A nanobody against a bacterial PqqD family protein

The target was a PqqD family protein from bacteria, possibly a single domain of it. Its site lay across a group of strands bearing histidines and methionines, bordered by loops and helices. The binder was a nanobody (VHH) of 118 residues.

Target sequence: MDEKYFSRKACWHTMEGQLVVHDSFSEHAPRMITMEPWYAVVFMSADGEHTVGDFVIQMAAQYEAGEPAGLREQIHEIMGTLIEEGILRLHEEPEPLPTYFAEEYFEQDAEIRNQQMQADGLID

Starting nanobody: DVQLVESGGGLVQPGGSLRLSCVASGFAHSDYYAGWVRQAPGKGLEWVSEIGGDDYAHYADSVKGRFAISRDNAKNTLYLQMNRLKPEDTAVYYCARGEKYFRALMYAGQGTQVTVSS

Co-folded model of the target and the binder:
């Protein structure tokens, strides 16, 4: 897992400081997904341009007392959950996010978003 | 079991109004974020309105000022008041619930058709 890149594959926005994820593409769509803070940090860090290992190192560096025991395993468990829900994916090469997954949903131009999603094969 | 049932759609002329309802069973709308998503023919899903725990509401720019989301906790029902309807509002409208825990699968209802046409 650590050598792979990770990307979110859902639109999102914030409401009253809380992350809200729009599941438009999984077998359970449509869903609005809110999540615990650690899950939200992982989802928002999933920019397609960093590996899981890079993220673990970055998070470990936030602890002045040193890396907490089980941090890597906890991050892997969170990622596994987000992948199972269909809102995160792993990949072998860096891939920048498309704009419609990178920016806040309600700040996007809907026609441009739909055209980009159509061009990428996500919608007809 | 958990269920969402949308109703209130229909055929309406441009400039008209409709109120959509979404009745929930197996959970309370007041405990979660909730919203309305629509799918126009040949288009992707568009999230048009959402309401949070403090009744704070959010709207897509395309519907802001024309649509109003609300809920009635006594009836466990979510509403979408749609005013000054345009042909571009023609879509199947689905009610959606916010998921806090990934284990509890939440299904959208069957949707309700809104058709705005002369």

All structures were computed, and every change in binding described here was a prediction rather than a measurement. Residues are numbered sequentially along each chain, not by an antibody scheme.

In the starting model, nanobody E50 formed hydrogen bonds to target H13 and H22, and W47 lay against target H22, P30, R31, M32 and Y105. Nanobody Y33 covered target M15, Q18 and T34, while E99, in the third binding loop, paired its backbone with that of target T34. Each mutant was made from the template, the best nanobody so far, and compared with it.

1. Y101K left predicted affinity about the same. The tyrosine had only grazed target E36, and the lysine made no lasting contact, even though its charge complemented that glutamate. Neither side chain appeared to contribute much, and the template was kept.

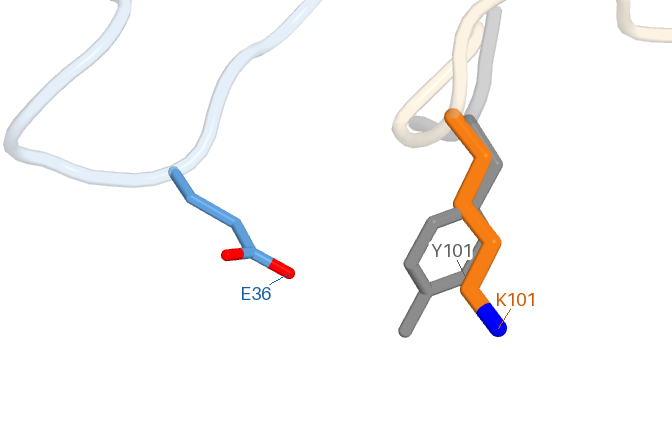
Y101K is shown near target E36, with the old side chain in gray, the new one in orange and the target in blue. Each close-up shows one of several predicted models, with close polar atoms joined by dashes; only those that persist from model to model count as bonds in the text.

2. A34Y, G35V and H58K together gave a predicted loss. K58 exchanged the histidine's contacts with target M15 and F106 for a hydrogen bond to the target T14 backbone and a salt bridge to target E104. V35 pressed against target M32, and Y34 found no steady partner. Nanobody E50 lost its bond to target H22, so added bulk at 34 and 35 may have disturbed the center of the interface.

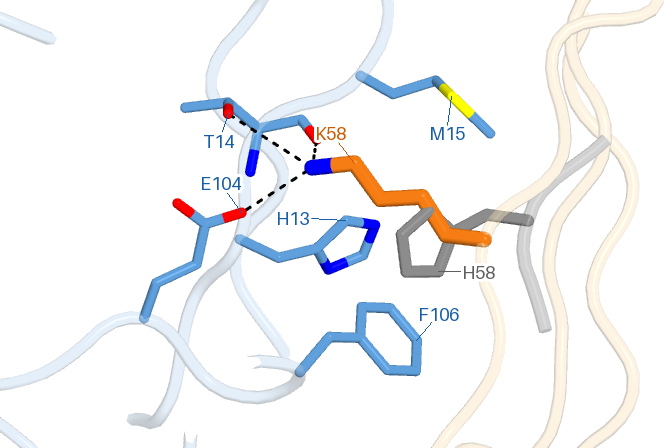
H58K is shown with target H13, T14, M15, E104 and F106.

3. With G98W and M106R, predicted affinity fell. Where glycine had scarcely reached target M32, tryptophan met target V20, M32 and T34; R106 remained peripheral. The nanobody shifted, and its W47 lost a hydrogen bond to target S24. The large ring probably made room for itself at the expense of the surrounding fit.

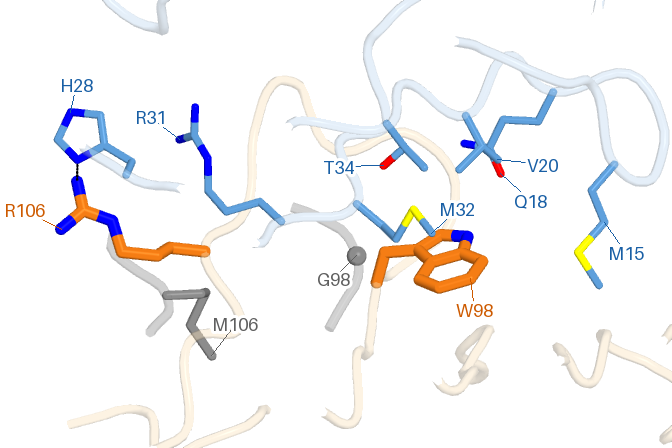
G98W and M106R are shown among target residues including V20, R31, M32 and T34.

4. Y33W, G98Y and L105R produced a large predicted loss. The mutant could not be placed reliably on the target, so its contacts were unknown. Replacing Y33 removed a residue that had hydrogen-bonded to target Q18, and a ring at 98 may have crowded target M32, but neither explanation could be confirmed.

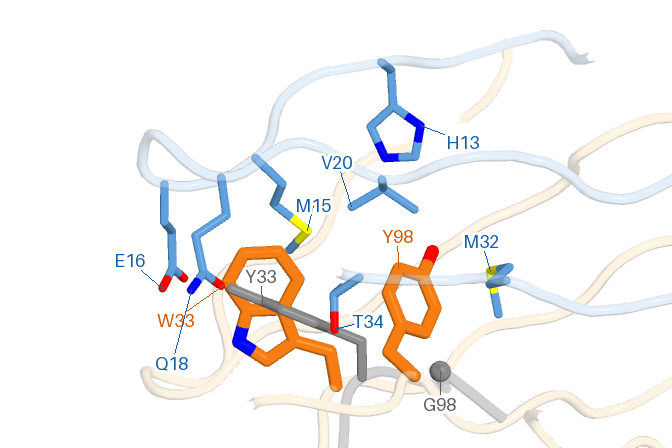
Y33W and G98Y are shown with target residues including M15, Q18, M32 and T34.

5. G52A and Y101N raised predicted affinity, and this mutant became the template. The alanine's methyl group rested on target M15, which glycine had hardly reached, while N101 made no steady contact. A small nonpolar addition beside a methionine was a plausible source of the gain, although the two substitutions were not tested separately.

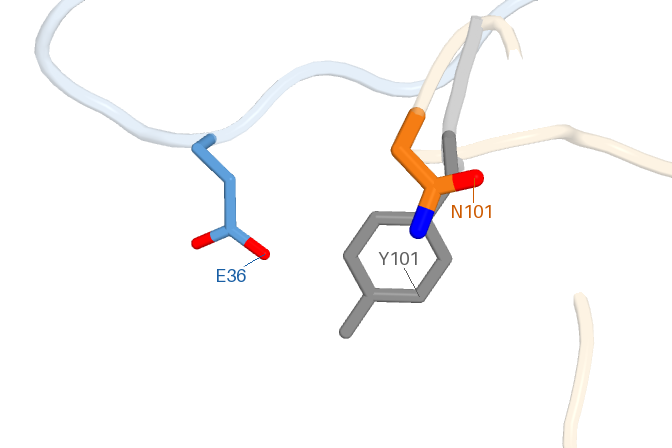
Y101N is shown beside target E36.

6. F102S brought a large predicted gain and was carried forward. The phenylalanine had occupied a largely hydrophobic patch formed by target I33, M35, Y39, T81, L82, E85 and I87. Serine merely brushed target T81 and E85, and nanobody R103 came to rest on target T81. The contacts alone did not explain the gain; seating the ring in that patch may have held the loop in an unfavorable shape.

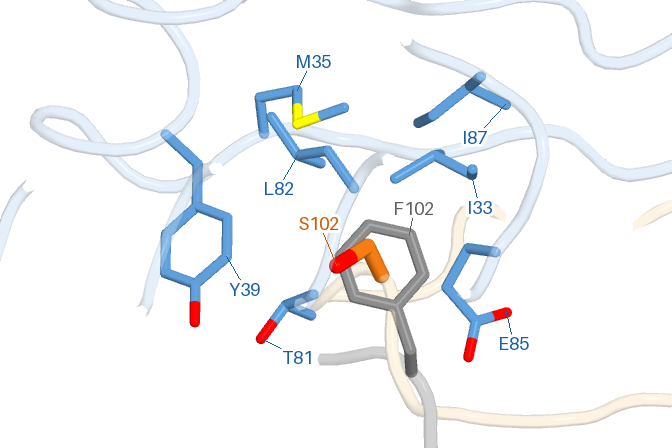
F102S is shown with target I33, M35, Y39, T81, L82, E85 and I87.

7. After N101L and L105N, predicted affinity fell sharply. Unlike the lightly engaged asparagine, L101 entered the vacated patch at target I33, Y39, T81 and E85 and paired its backbone with target T34. N105 gave up the leucine's contact with target H28, and nanobody R103 left target T81. Either refilling the patch or losing the nonpolar residue at 105 could have been responsible.

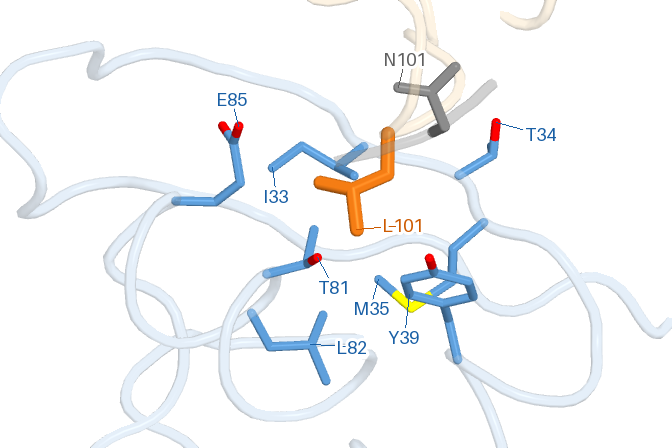
N101L is shown with target residues including I33, T34, Y39, T81 and E85.

8. Combining A34L, G98V and N101L caused a large predicted loss. L101 again reached the patch, at target M35, Y39 and E85. V98 met target V20, M32 and I33, and L34 had no steady partner. Nanobody E99 lost a hydrogen bond to target T34 and E50 lost contact with target M15, suggesting that the new hydrophobic contacts displaced more useful ones.

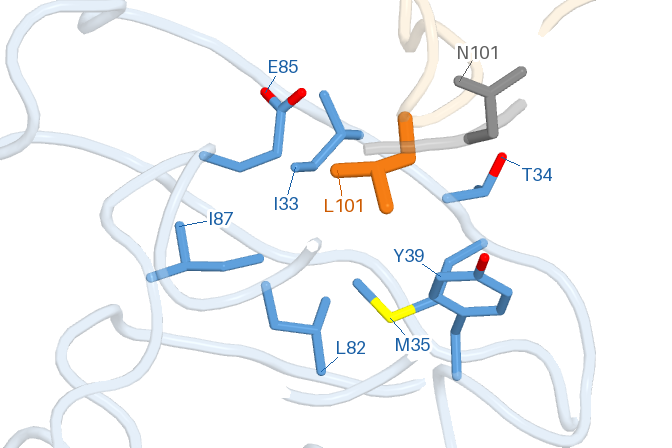
N101L is shown against target residues including T34, M35, Y39 and E85.

9. G35F with A57W lowered predicted affinity greatly, and no dependable model of the complex emerged. The original glycine and alanine had lain just within reach of target M32 and M15, respectively. Such light contact did not necessarily mean there was room for an aromatic ring, and crowding was a likely cause.

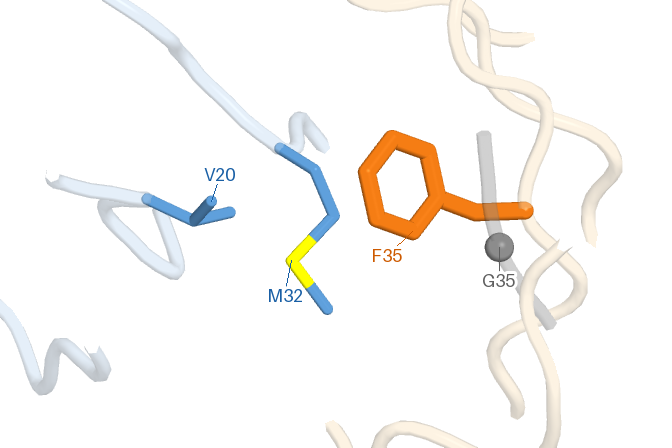
G35F is shown with target V20 and M32.

10. E50I and K100S led to a steep fall in predicted affinity. Isoleucine still touched target H22, M32 and F106 but could not reproduce the glutamate's hydrogen bonds to target H13 and H22. Position 100 was marginal to the interface before and after, making loss of the carboxylate the likelier cause.

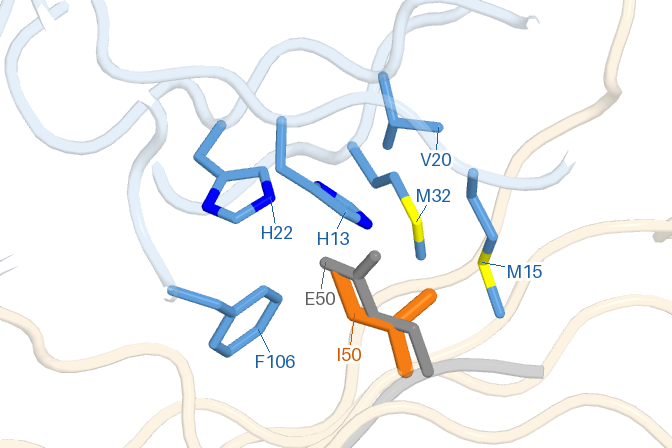
E50I is shown with target H13, M15, V20, H22, M32 and F106.

11. The mutant carrying E50V, Y59W and E99D showed a large predicted loss. Valine preserved much of the packing at 50, but both bonds to the target histidines were again absent. D99 kept a hydrogen bond to target T34 yet lost the backbone pairing with target M32 and T34. W59, like the tyrosine, only skimmed target F106. Nonpolar contact seemed a poor replacement for these directional bonds.

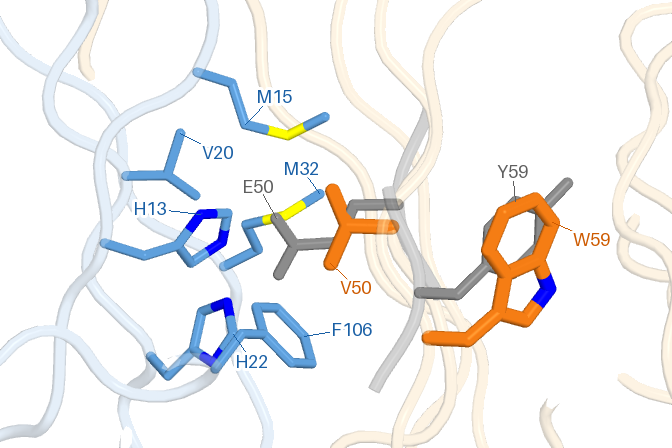
E50V and Y59W are shown with target residues including H13, H22, M32 and F106.

12. H58S and N101I sharply reduced predicted affinity. The short serine retained target F106 but no longer reached target M15. Isoleucine settled against target I33, M35, Y39, L82 and E85, while nanobody Y33 lost its hydrogen bond to the target M15 backbone. Filling the patch again accompanied a loss, although the looser hold around target M15 may also have mattered.

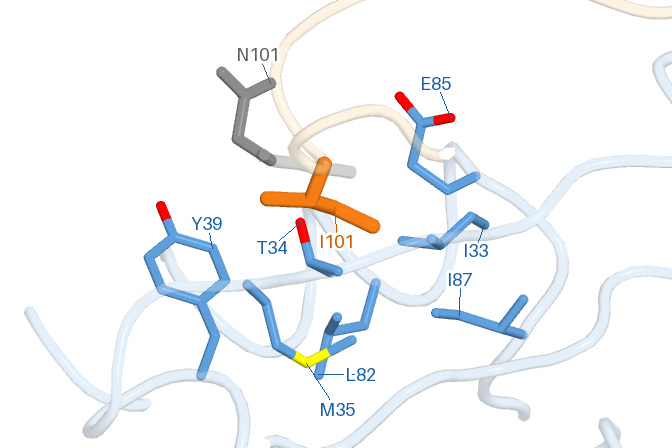
N101I is shown with target residues including I33, M35, Y39, L82 and E85.

13. With Y33N, D54R and N101T, predicted affinity declined. N33 touched target M15 and hydrogen-bonded to target T34, but lacked the tyrosine's reach to target Q18 and V20 and its bond to the M15 backbone. R54 removed a like-charge pairing with target E16 without forming a salt bridge, and T101 engaged target T34 and E36. Losing the aromatic ring may have outweighed any electrostatic relief.

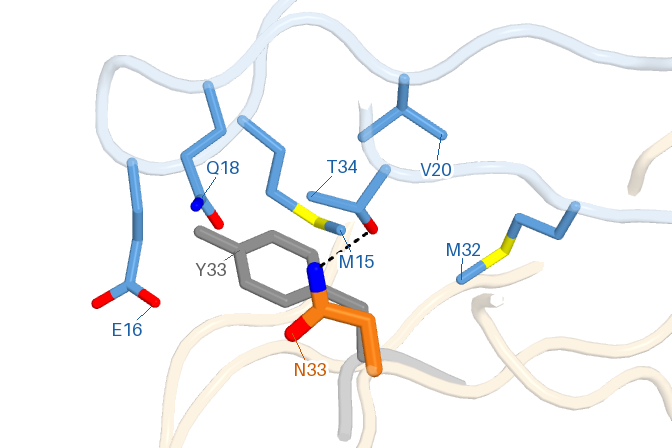
Y33N is shown with target M15, E16, Q18, V20, M32 and T34.

14. A57I and G98Y resulted in a large predicted loss. I57 made no lasting contact, whereas Y98 lay against target V20 and T34. As with tryptophan at 98, the nanobody moved and its W47 lost the bond to target S24; Y33 also lost its bond to target M15. The recurrence suggested that glycine at 98 allowed a close approach to the strands.

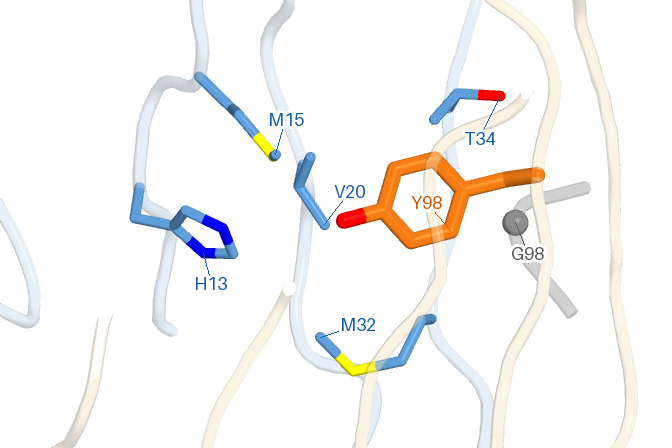
G98Y is shown with target H13, M15, V20, M32 and T34.

15. Y33R and K100P cut predicted affinity severely, leaving no trustworthy binding geometry. Arginine replaced a ring that had spanned target M15, Q18, V20 and T34. Proline would also restrict the backbone next to nanobody E99, where the loop paired with a target strand. Either change might have sufficed.

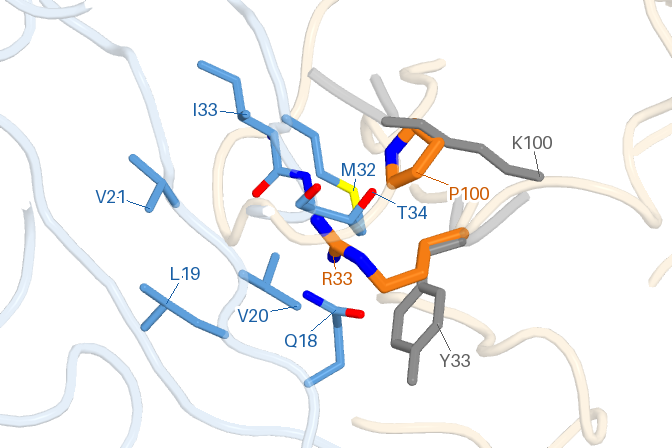
Y33R and K100P are shown with the mutant laid onto the template's pose, near target residues including Q18, V20, M32 and T34.

16. D31F, H58K and L105M yielded a predicted gain, and all three entered the template. K58 kept the histidine's contacts with target M15 and F106, adding hydrogen bonds to target H13 and the T14 backbone and a salt bridge to target E104. M105 lay along target R31, I33 and E85 instead of H28, nanobody R103 formed a salt bridge with target E36, and F31 had no steady partner. Lysine's hydrocarbon stem and charged tip appeared to suit their surroundings, but H58K had also been part of the loss in mutant 2 and could not be credited alone.

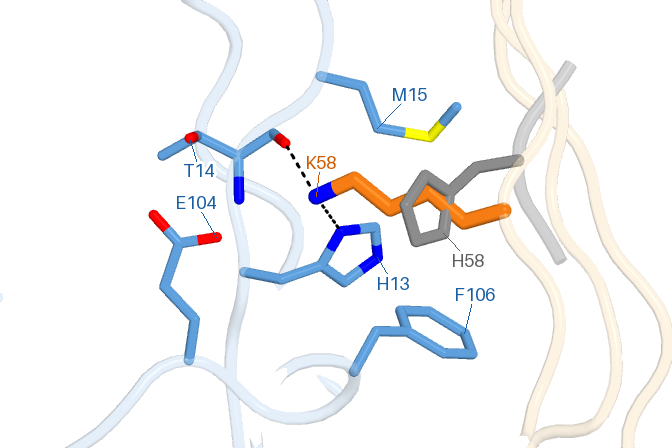
H58K is shown among target H13, T14, M15, E104 and F106.

17. N101F lowered predicted affinity. The asparagine's hydrogen bond with target Q18 gave way to backbone pairing with target T34, and the ring occupied the same patch that F102 once had. Nanobody K58 lost its bond to target H13, and Y33 its contact with target M15. This single substitution supported the inference that drawing the loop into the patch compromised the fit elsewhere.

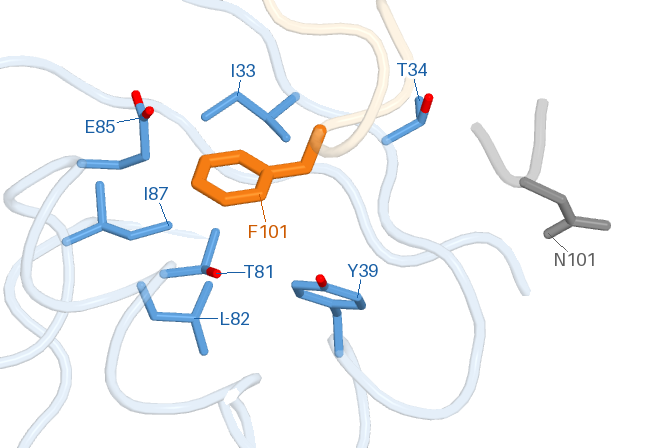
N101F is shown with the old binder laid onto the new pose, near target I33, T34, Y39, T81, L82, E85 and I87.

The best design overall was mutant 16, which carried D31F, G52A, H58K, Y101N, F102S and L105M. Its predicted affinity was far above that of the starting nanobody, and its interface was modelled with confidence.

Final nanobody: DVQLVESGGGLVQPGGSLRLSCVASGFAHSFYYAGWVRQAPGKGLEWVSEIAGDDYAKYADSVKGRFAISRDNAKNTLYLQMNRLKPEDTAVYYCARGEKNSRAMMYAGQGTQVTVSS

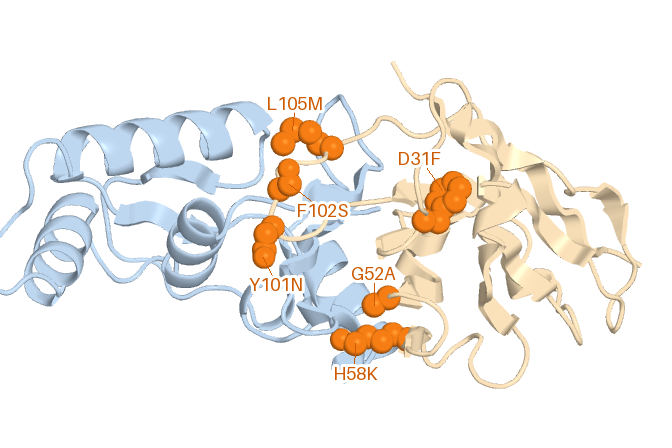
The whole final complex is shown with the target in pale blue, the nanobody in pale orange and the side chains that differ from the start as orange spheres.

The predictions favored a binder that met the target's strands with hydrogen bonds surrounded by close packing. At the center, they favored glutamate at 50 for target H13 and H22, tyrosine at 33 over target M15 and Q18, and a small alanine at 52 beside target M15. Lysine at 58 linked the strands to target E104 in the best design. Nanobody V37, L45 and W47, never varied, supplied a nonpolar surface around target P30 and M32.

In the third loop, the predictions favored keeping E99 and placing small polar residues at 101 and 102, with serine at 102 the clearest single gain. In the final model, this loop made backbone hydrogen bonds involving target T34 and M35, R103 paired with target E36, and M105 lay at the rim of the hydrophobic patch.

The predictions disfavored large hydrophobic residues at 101 or 102 that filled that patch, however extensive their contacts. Replacing glycine at 35 or 98, making 50 nonpolar and replacing Y33 also accompanied predicted losses, although each was tested only alongside other substitutions.